Substitutions in a nanobody against a ubiquitin-like protease domain

The target is a ubiquitin-like protease family profile domain-containing protein from Eurotiomycetidae.

Target sequence: MTSLPNQTCSAAAVRKVQNEILAGLPLNTLYVVLYVRTDPPIANDFHWGLYFHTDYSGGFKYHVKNPSTDGKGWLADHGRTGGLLKSNLLCVVNQIARVPGDKVAQIDPIMRSYDENLNAMHGITCRVWVLAITQKLMDKSIVHCSSVKDLEAECLSVGNGYMVEAVNSR

Starting nanobody, numbered sequentially along the chain: EVQLQASGGGLVQPGGSLRLSCAASGIIRLRYLESWYRQAPGKQREVVATILLGQLKSYQDSVEGRFTISRDMAKNTVYLQMNSLKPEDTAVYFCNAILRGRGLEEYWGQGTQVTVSS

The predicted pose of the binder on its target:
Amino acid sequence: MTSLPNQTCSAAAVRKVQNEILAGLPLNTLYVVLYVRTDPPIANDFHWGLYFHTDYSGGFKYHVKNPSTDGKGWLADHGRTGGLLKSNLLCVVNQIARVPGDKVAQIDPIMRSYDENLNAMHGITCRVWVLAITQKLMDKSIVHCSSVKDLEAECLSVGNGYMVEAVNSR
Amino acid sequence: EVQLQASGGGLVQPGGSLRLSCAASGIIRLRYLESWYRQAPGKQREVVATILLGQLKSYQDSVEGRFTISRDMAKNTVYLQMNSLKPEDTAVYFCNAILRGRGLEEYWGQGTQVTVSS
Repeated sequence: MTSLPNQTCSAAAVRKVQNEILAGLPLNTLYVVLYVRTDPPIANDFHWGLYFHTDYSGGFKYHVKNPSTDGKGWLADHGRTGGLLKSNLLCVVNQIARVPGDKVAQIDPIMRSYDENLNAMHGITCRVWVLAITQKLMDKSIVHCSSVKDLEAECLSVGNGYMVEAVNSR
Repeated sequence: EVQLQASGGGLVQPGGSLRLSCAASGIIRLRYLESWYRQAPGKQREVVATILLGQLKSYQDSVEGRFTISRDMAKNTVYLQMNSLKPEDTAVYFCNAILRGRGLEEYWGQGTQVTVSS
């Protein structure tokens, strides 16, 4: 049995599907998101962030980055996005909470709670920051998981599994 | 070249179950969107279920709660578990994959017939 002939899919058709999937995500839902850094991907080498899906067209992405070698250090880079699913590098979208309506207003302040002190965080990386925020969310009973260590292992397992896509390539 | 092989169709009574499989072969990098479509006689091909990045799922309203799409990373296979089947589910089912490379490349498997009849 053989597949149908290969053809190039239009960007508009893919964008429609992306928008439909995004609009279908449950509202007020938090995710850990991971991005591959390289092609080919390197195991355990991801950029980490958080996504809060707040309406049918998008939500808020929260992450920290270190964009310079000249001593600027880590910076918060938070903002609204409708394009989560458009990233070529996105590989993990791991749901961690459905946020009750009465706790929605707490999310943004929690996400920003380290922003003035990022470079004082011990061993700061994007991953360390995500796990620290997740621990705060657990302490507020917004996220329910056994531990941030277990969540880290789960997210890495999913991301590393993304890398094992090659089959019968001789 | 990427090839998709759909299987698992058959004849089943109303209320029954089937599991469709879509096995992929060839060099596959960065799977993006994988879907099951169906086409009943005289009707246009329609999307039934979609899975993005092997993780985010979407369903046609008429199958939600009865059908489950999933992906087995180790076997490089996408499944459609179809429960509580109804005569209106009768169709040829096609799997589809959109891969990310230099652009978006779309691939289709051959259809597998599902017939729900008393």

All structures here, and every gain, loss or neutral effect, are computed rather than measured.

1. L33→N + S58→G is likely a setback. In CDR1, L33 packs against target helix residue V17, while S58 in CDR2 only grazes the target's I21. The variant has no reliable pose, so its contacts cannot be read. A polar asparagine may suit V17 poorly, but the effects of the two substitutions cannot be separated. The starting design remains the parent.

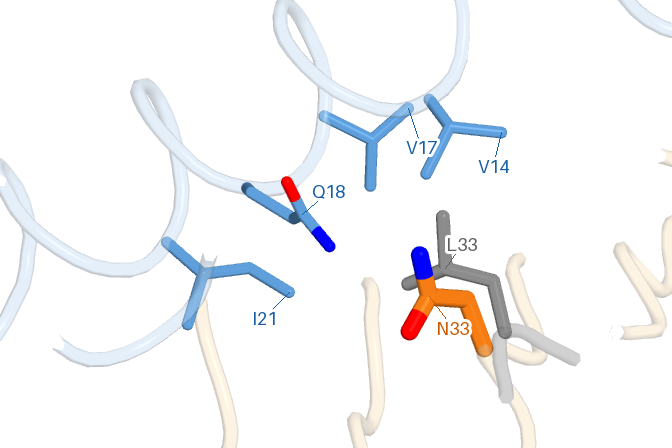
L33→N near target V14, V17, Q18 and I21, with the old side chain gray, the new one orange and target residues blue. Each close-up shows one of several predicted models, with close polar atoms joined by dashes; only those that persist from model to model count as bonds in the text.

2. Carrying S58→K + E105→R, the binder is predicted to bind better than the parent. Unlike the short serine, K58 lies against target E20 and I21, plausibly offering its carbon chain to the isoleucine and its positive charge to the glutamate. In CDR3, E105 brushes target N6 and Q7, whereas R105 has no steady partner. Binder M73 also picks up target G161 and Y162, and binder I98 picks up V14. Both substitutions are carried forward.

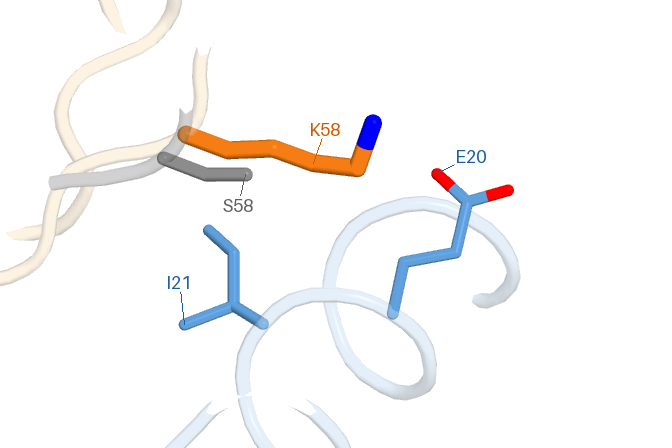
S58→K with target E20 and I21.

3. If R29→Y goes ahead, the parent is expected to remain the better binder. This CDR1 arginine lightly touches target D39 and V164; the tyrosine only skims S169. Neither contact is firm, but losing a positive charge near an aspartate may explain the cost.

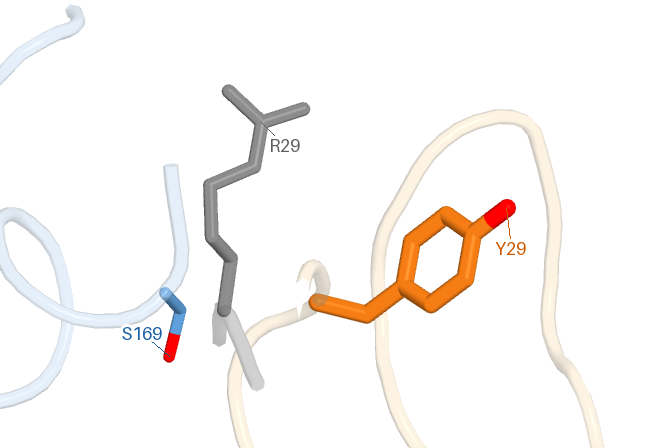
R29→Y with target S169, the old binder laid onto the new pose.

4. The Y32→P variant is modelled to engage the target about as strongly as the parent. Y32, in CDR1, packs on target V14 and Q18 and hydrogen-bonds to Q18 and the L85 backbone. Proline gives all this up and just reaches target Y162. The pose shifts and binder L104 gains packing on target C9, which may compensate. The parent is kept.

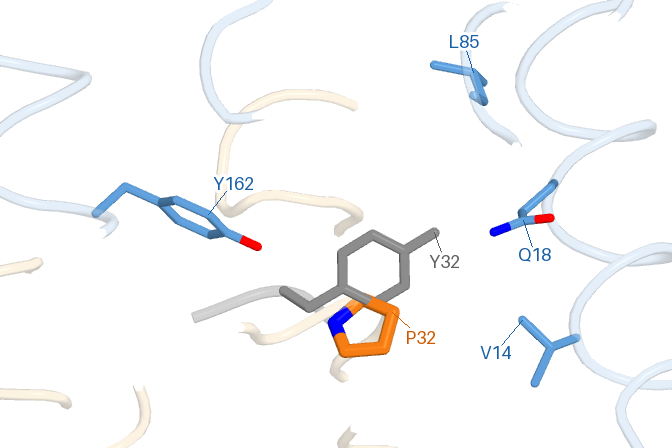
Y32→P with target V14, Q18, L85 and Y162.

5. Y32→S + L33→Y is likely a step back. S32 holds no steady contact, while Y33 extends from target V17 to V14 and Q18, taking over the hydrogen bond to Q18. The bond to the target's L85 backbone is not replaced, and binder I98 leaves V14. Moving the aromatic ring along by one position apparently falls short, though either substitution could be responsible.

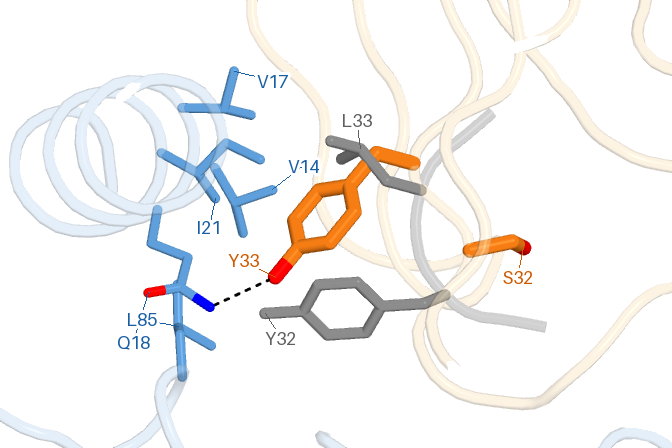
Y32→S + L33→Y with target V14, V17, Q18, I21 and L85.

6. With Y32→M + Q55→V, the binder is predicted to bind worse than the parent. Methionine keeps only a faint touch on target V14 and Q18. In CDR2, Q55 hydrogen-bonds to the backbone of target strand residues C91 and V93 and packs on V92 and Y162; valine merely grazes V93. Both new side chains lack the polar groups that made the old bonds, so either may contribute.

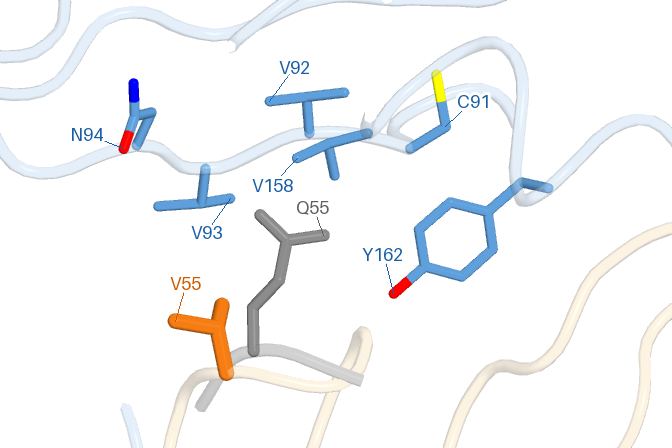
Q55→V with target C91, V92, V93 and Y162.

7. If L52→I is made, the parent is expected to stay ahead. L52, in CDR2, packs against both I21 and L85 of the target, whereas isoleucine keeps only I21. The two side chains are alike in size and hydrophobicity, which suggests that shape matters: branching nearer the backbone seems to put L85 out of reach.

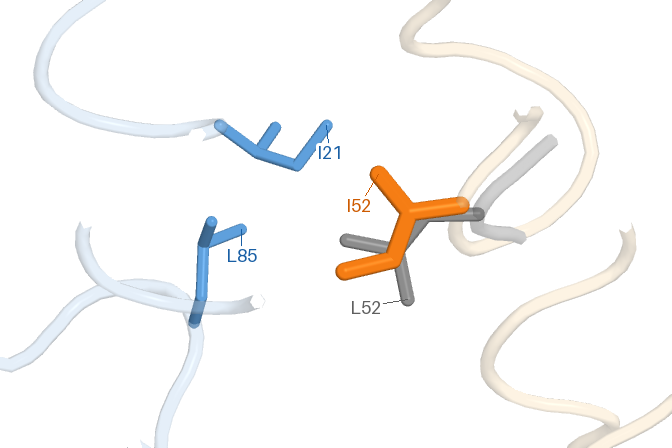
L52→I with target I21 and L85.

8. The G26→D + I27→F variant is modelled to bind much as the parent does. These CDR1 positions sit at the rim, where both old residues brush target A166 and G26 also brushes V167. Neither replacement finds a steady partner, and there seems to have been little to lose. The pair is not retained.

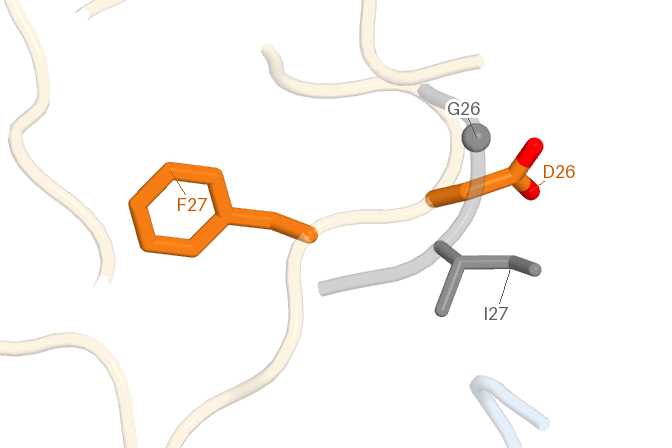
G26→D + I27→F, the old binder laid onto the new pose, with no target residue close enough to draw.

9. Q55→E is likely a setback. The hydrogen bonds to the target's C91 and V93 backbone disappear, along with packing on V92 and Y162, leaving a slight touch on V93. Glutamate has nearly the shape of glutamine but is charged and cannot donate a hydrogen bond. The strand probably needs an amide, which can both donate and accept.

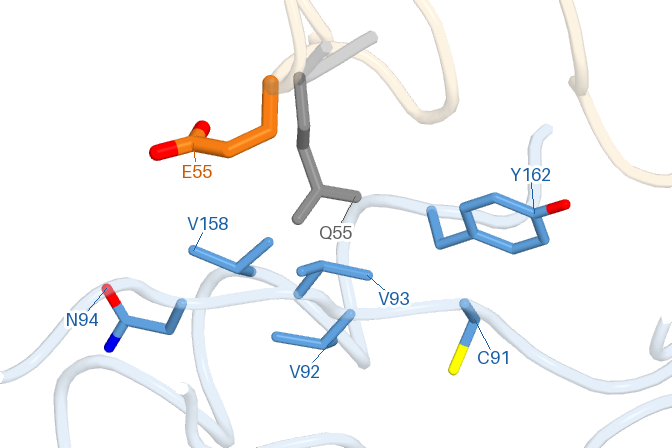
Q55→E with target C91, V92, V93 and Y162.

10. Carrying R31→N + L52→Q, the binder is predicted to bind far worse than the parent. In CDR1, position 31 loses only a glancing contact with target Y162. Q52 keeps target L85 but loses I21. A polar amide between hydrophobic side chains is a plausible cause, although the pairing leaves its share uncertain.

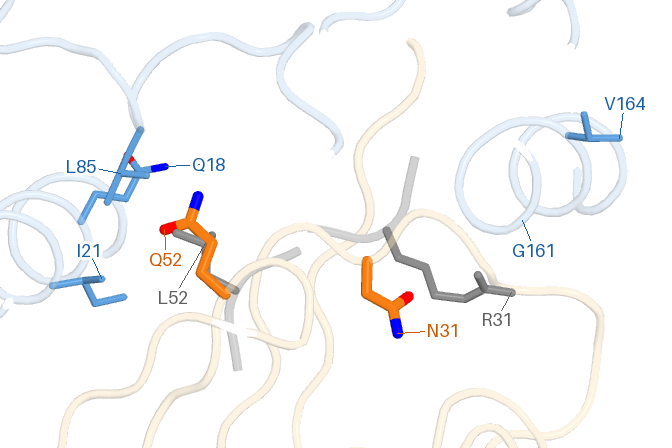
R31→N + L52→Q with target Q18, I21, L85, G161 and V164.

11. If R31→I goes ahead, the parent is expected to be outperformed. Both arginine and isoleucine make only marginal contact with target Y162, so the contacts do not explain the gain. I31 joins the parent.

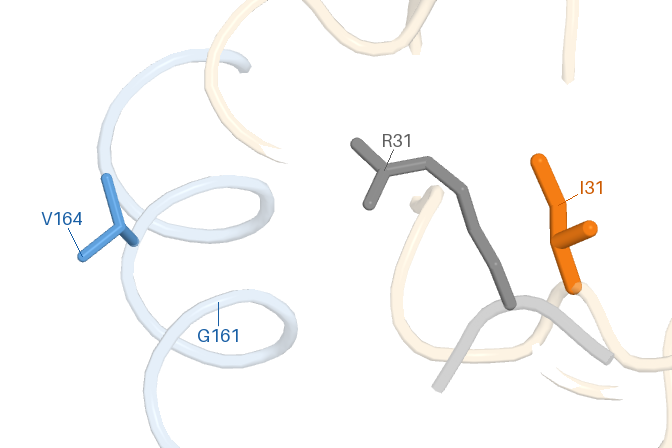
R31→I with target G161 and V164.

12. The K58→A variant is modelled to engage the target far less strongly than the parent. Alanine loses target E20 and scarcely reaches I21, and binder L104 also slips off target A11. Changing position 58 alone supports the view that lysine contributes to the gain in trial 2, probably through its length, its charge or both.

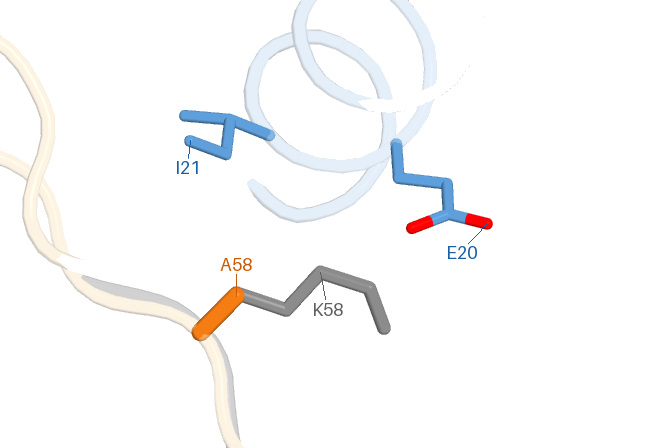
K58→A with target E20 and I21.

13. R100→V + L104→F, both in CDR3, is likely a loss. R100 hydrogen-bonds to the target's loop backbone at N88 and L90; valine cannot, and retains only the packing on N88. F104 keeps the leucine's packing on target C9 and V14 and adds a backbone-to-backbone hydrogen bond with C9, but loses A11. The missing arginine bonds may outweigh that addition, though neither substitution is tested alone.

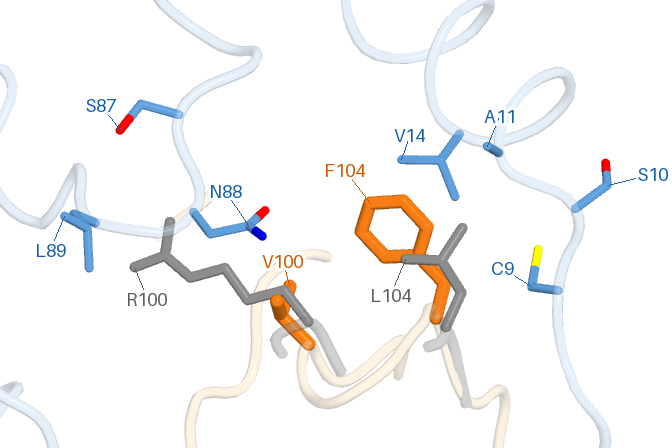
R100→V + L104→F with target C9, A11, V14, S87 and N88.

14. With Y107→F, the binder is predicted to bind like the parent. Neither ring has a steady target contact at this CDR3 position, so removing the hydroxyl appears to matter little in this parent. Y107 stays.

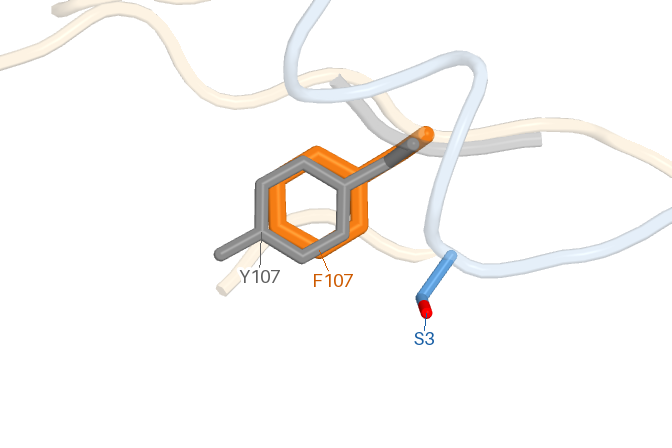
Y107→F with target S3.

15. If R29→K is made, the parent is expected to be the better binder. In the current parent, R29 forms a salt bridge with target D39 and packs on A166. Lysine only skims target D39 and Y162, and binder L104 loses target A11. Since tyrosine also fares worse here, arginine's reach and broad charged group seem to matter beyond charge alone.

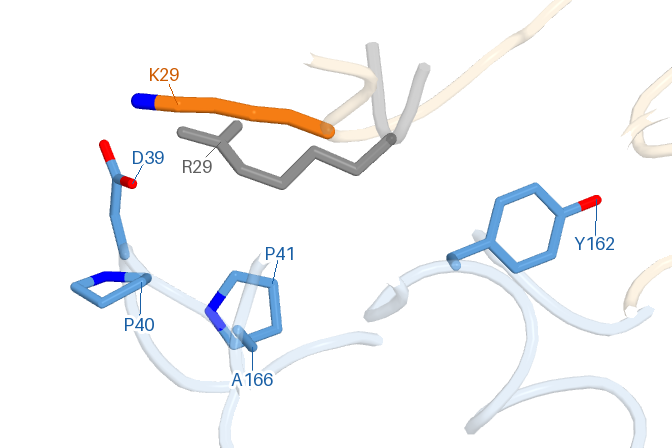
R29→K with target D39, P41, Y162 and A166.

16. The L104→Y variant is modelled to engage the target more strongly than the parent. Tyrosine preserves the packing on target C9, A11 and V14 and adds a backbone-to-backbone hydrogen bond with C9. Binder Y107 gains a hydrogen bond to target N6, while binder I98 and E106 lose their packing on C9. The C9 bond also appears with F104, so an aromatic ring may help position the loop. Y104 is carried forward.

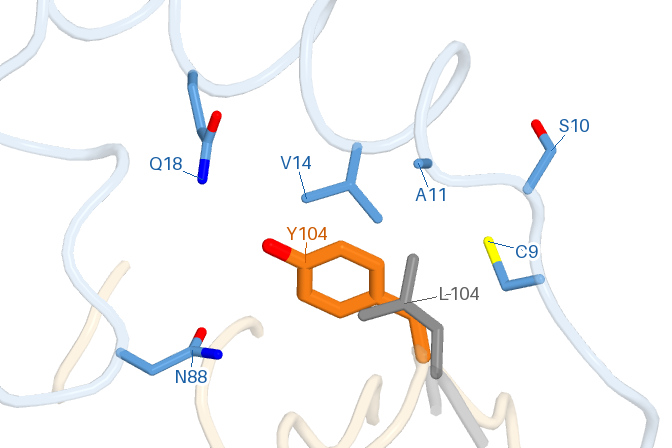
L104→Y with target C9, A11, V14, Q18 and N88.

17. I31→L + L52→R is likely a large setback. L31 loses the faint touch on target Y162. R52 trades packing on target I21 and L85 for hydrogen bonds to the L85 and S87 backbone. Nearby, binder Q55 loses its C91 bond and V92 packing, and binder L56 leaves target L25. A long, charged side chain probably unsettles this hydrophobic patch, though L31 may share the blame.

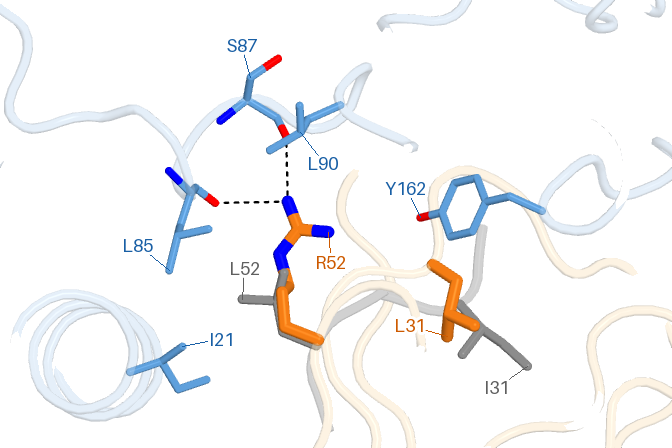
I31→L + L52→R with target I21, L85, S87, L90 and Y162.

The best design is the variant from trial 16, carrying R31→I + S58→K + L104→Y + E105→R. It is predicted to bind far better than the starting nanobody, and its interface is modelled with confidence.

Final sequence: EVQLQASGGGLVQPGGSLRLSCAASGIIRLIYLESWYRQAPGKQREVVATILLGQLKKYQDSVEGRFTISRDMAKNTVYLQMNSLKPEDTAVYFCNAILRGRGYREYWGQGTQVTVSS

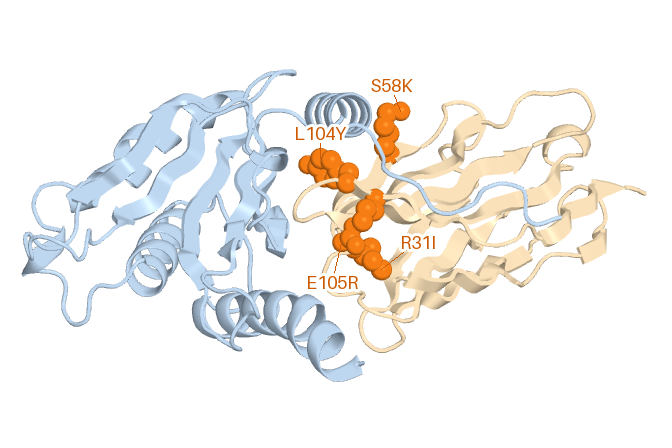
The final complex, target pale blue and binder pale orange, with side chains that differ from the start as orange spheres.

The predictions favor a hydrophobic CDR2 core with well-placed polar groups around it. Binder position 52 needs leucine to span target I21 and L85, position 55 a glutamine for the C91 and V93 backbone, and position 58 a lysine along E20 and I21. The untested binder residues L53 and L56 complete this core. Outside CDR2, the predictions favor arginine at 29 facing target D39, tyrosine at 104 against target C9, A11 and V14, and, for unclear reasons, isoleucine at 31.

The case for keeping binder L33 on target V17 and R100 on the N88 loop rests on paired substitutions. Y32 is well connected, yet proline matches it in a shifted pose. Positions 26, 27 and 107 tolerate the changes tried. The predictions argue against isoleucine or polar residues at 52, losing the amide at 55, shortening 58, and assuming that a similar side chain will do the same job.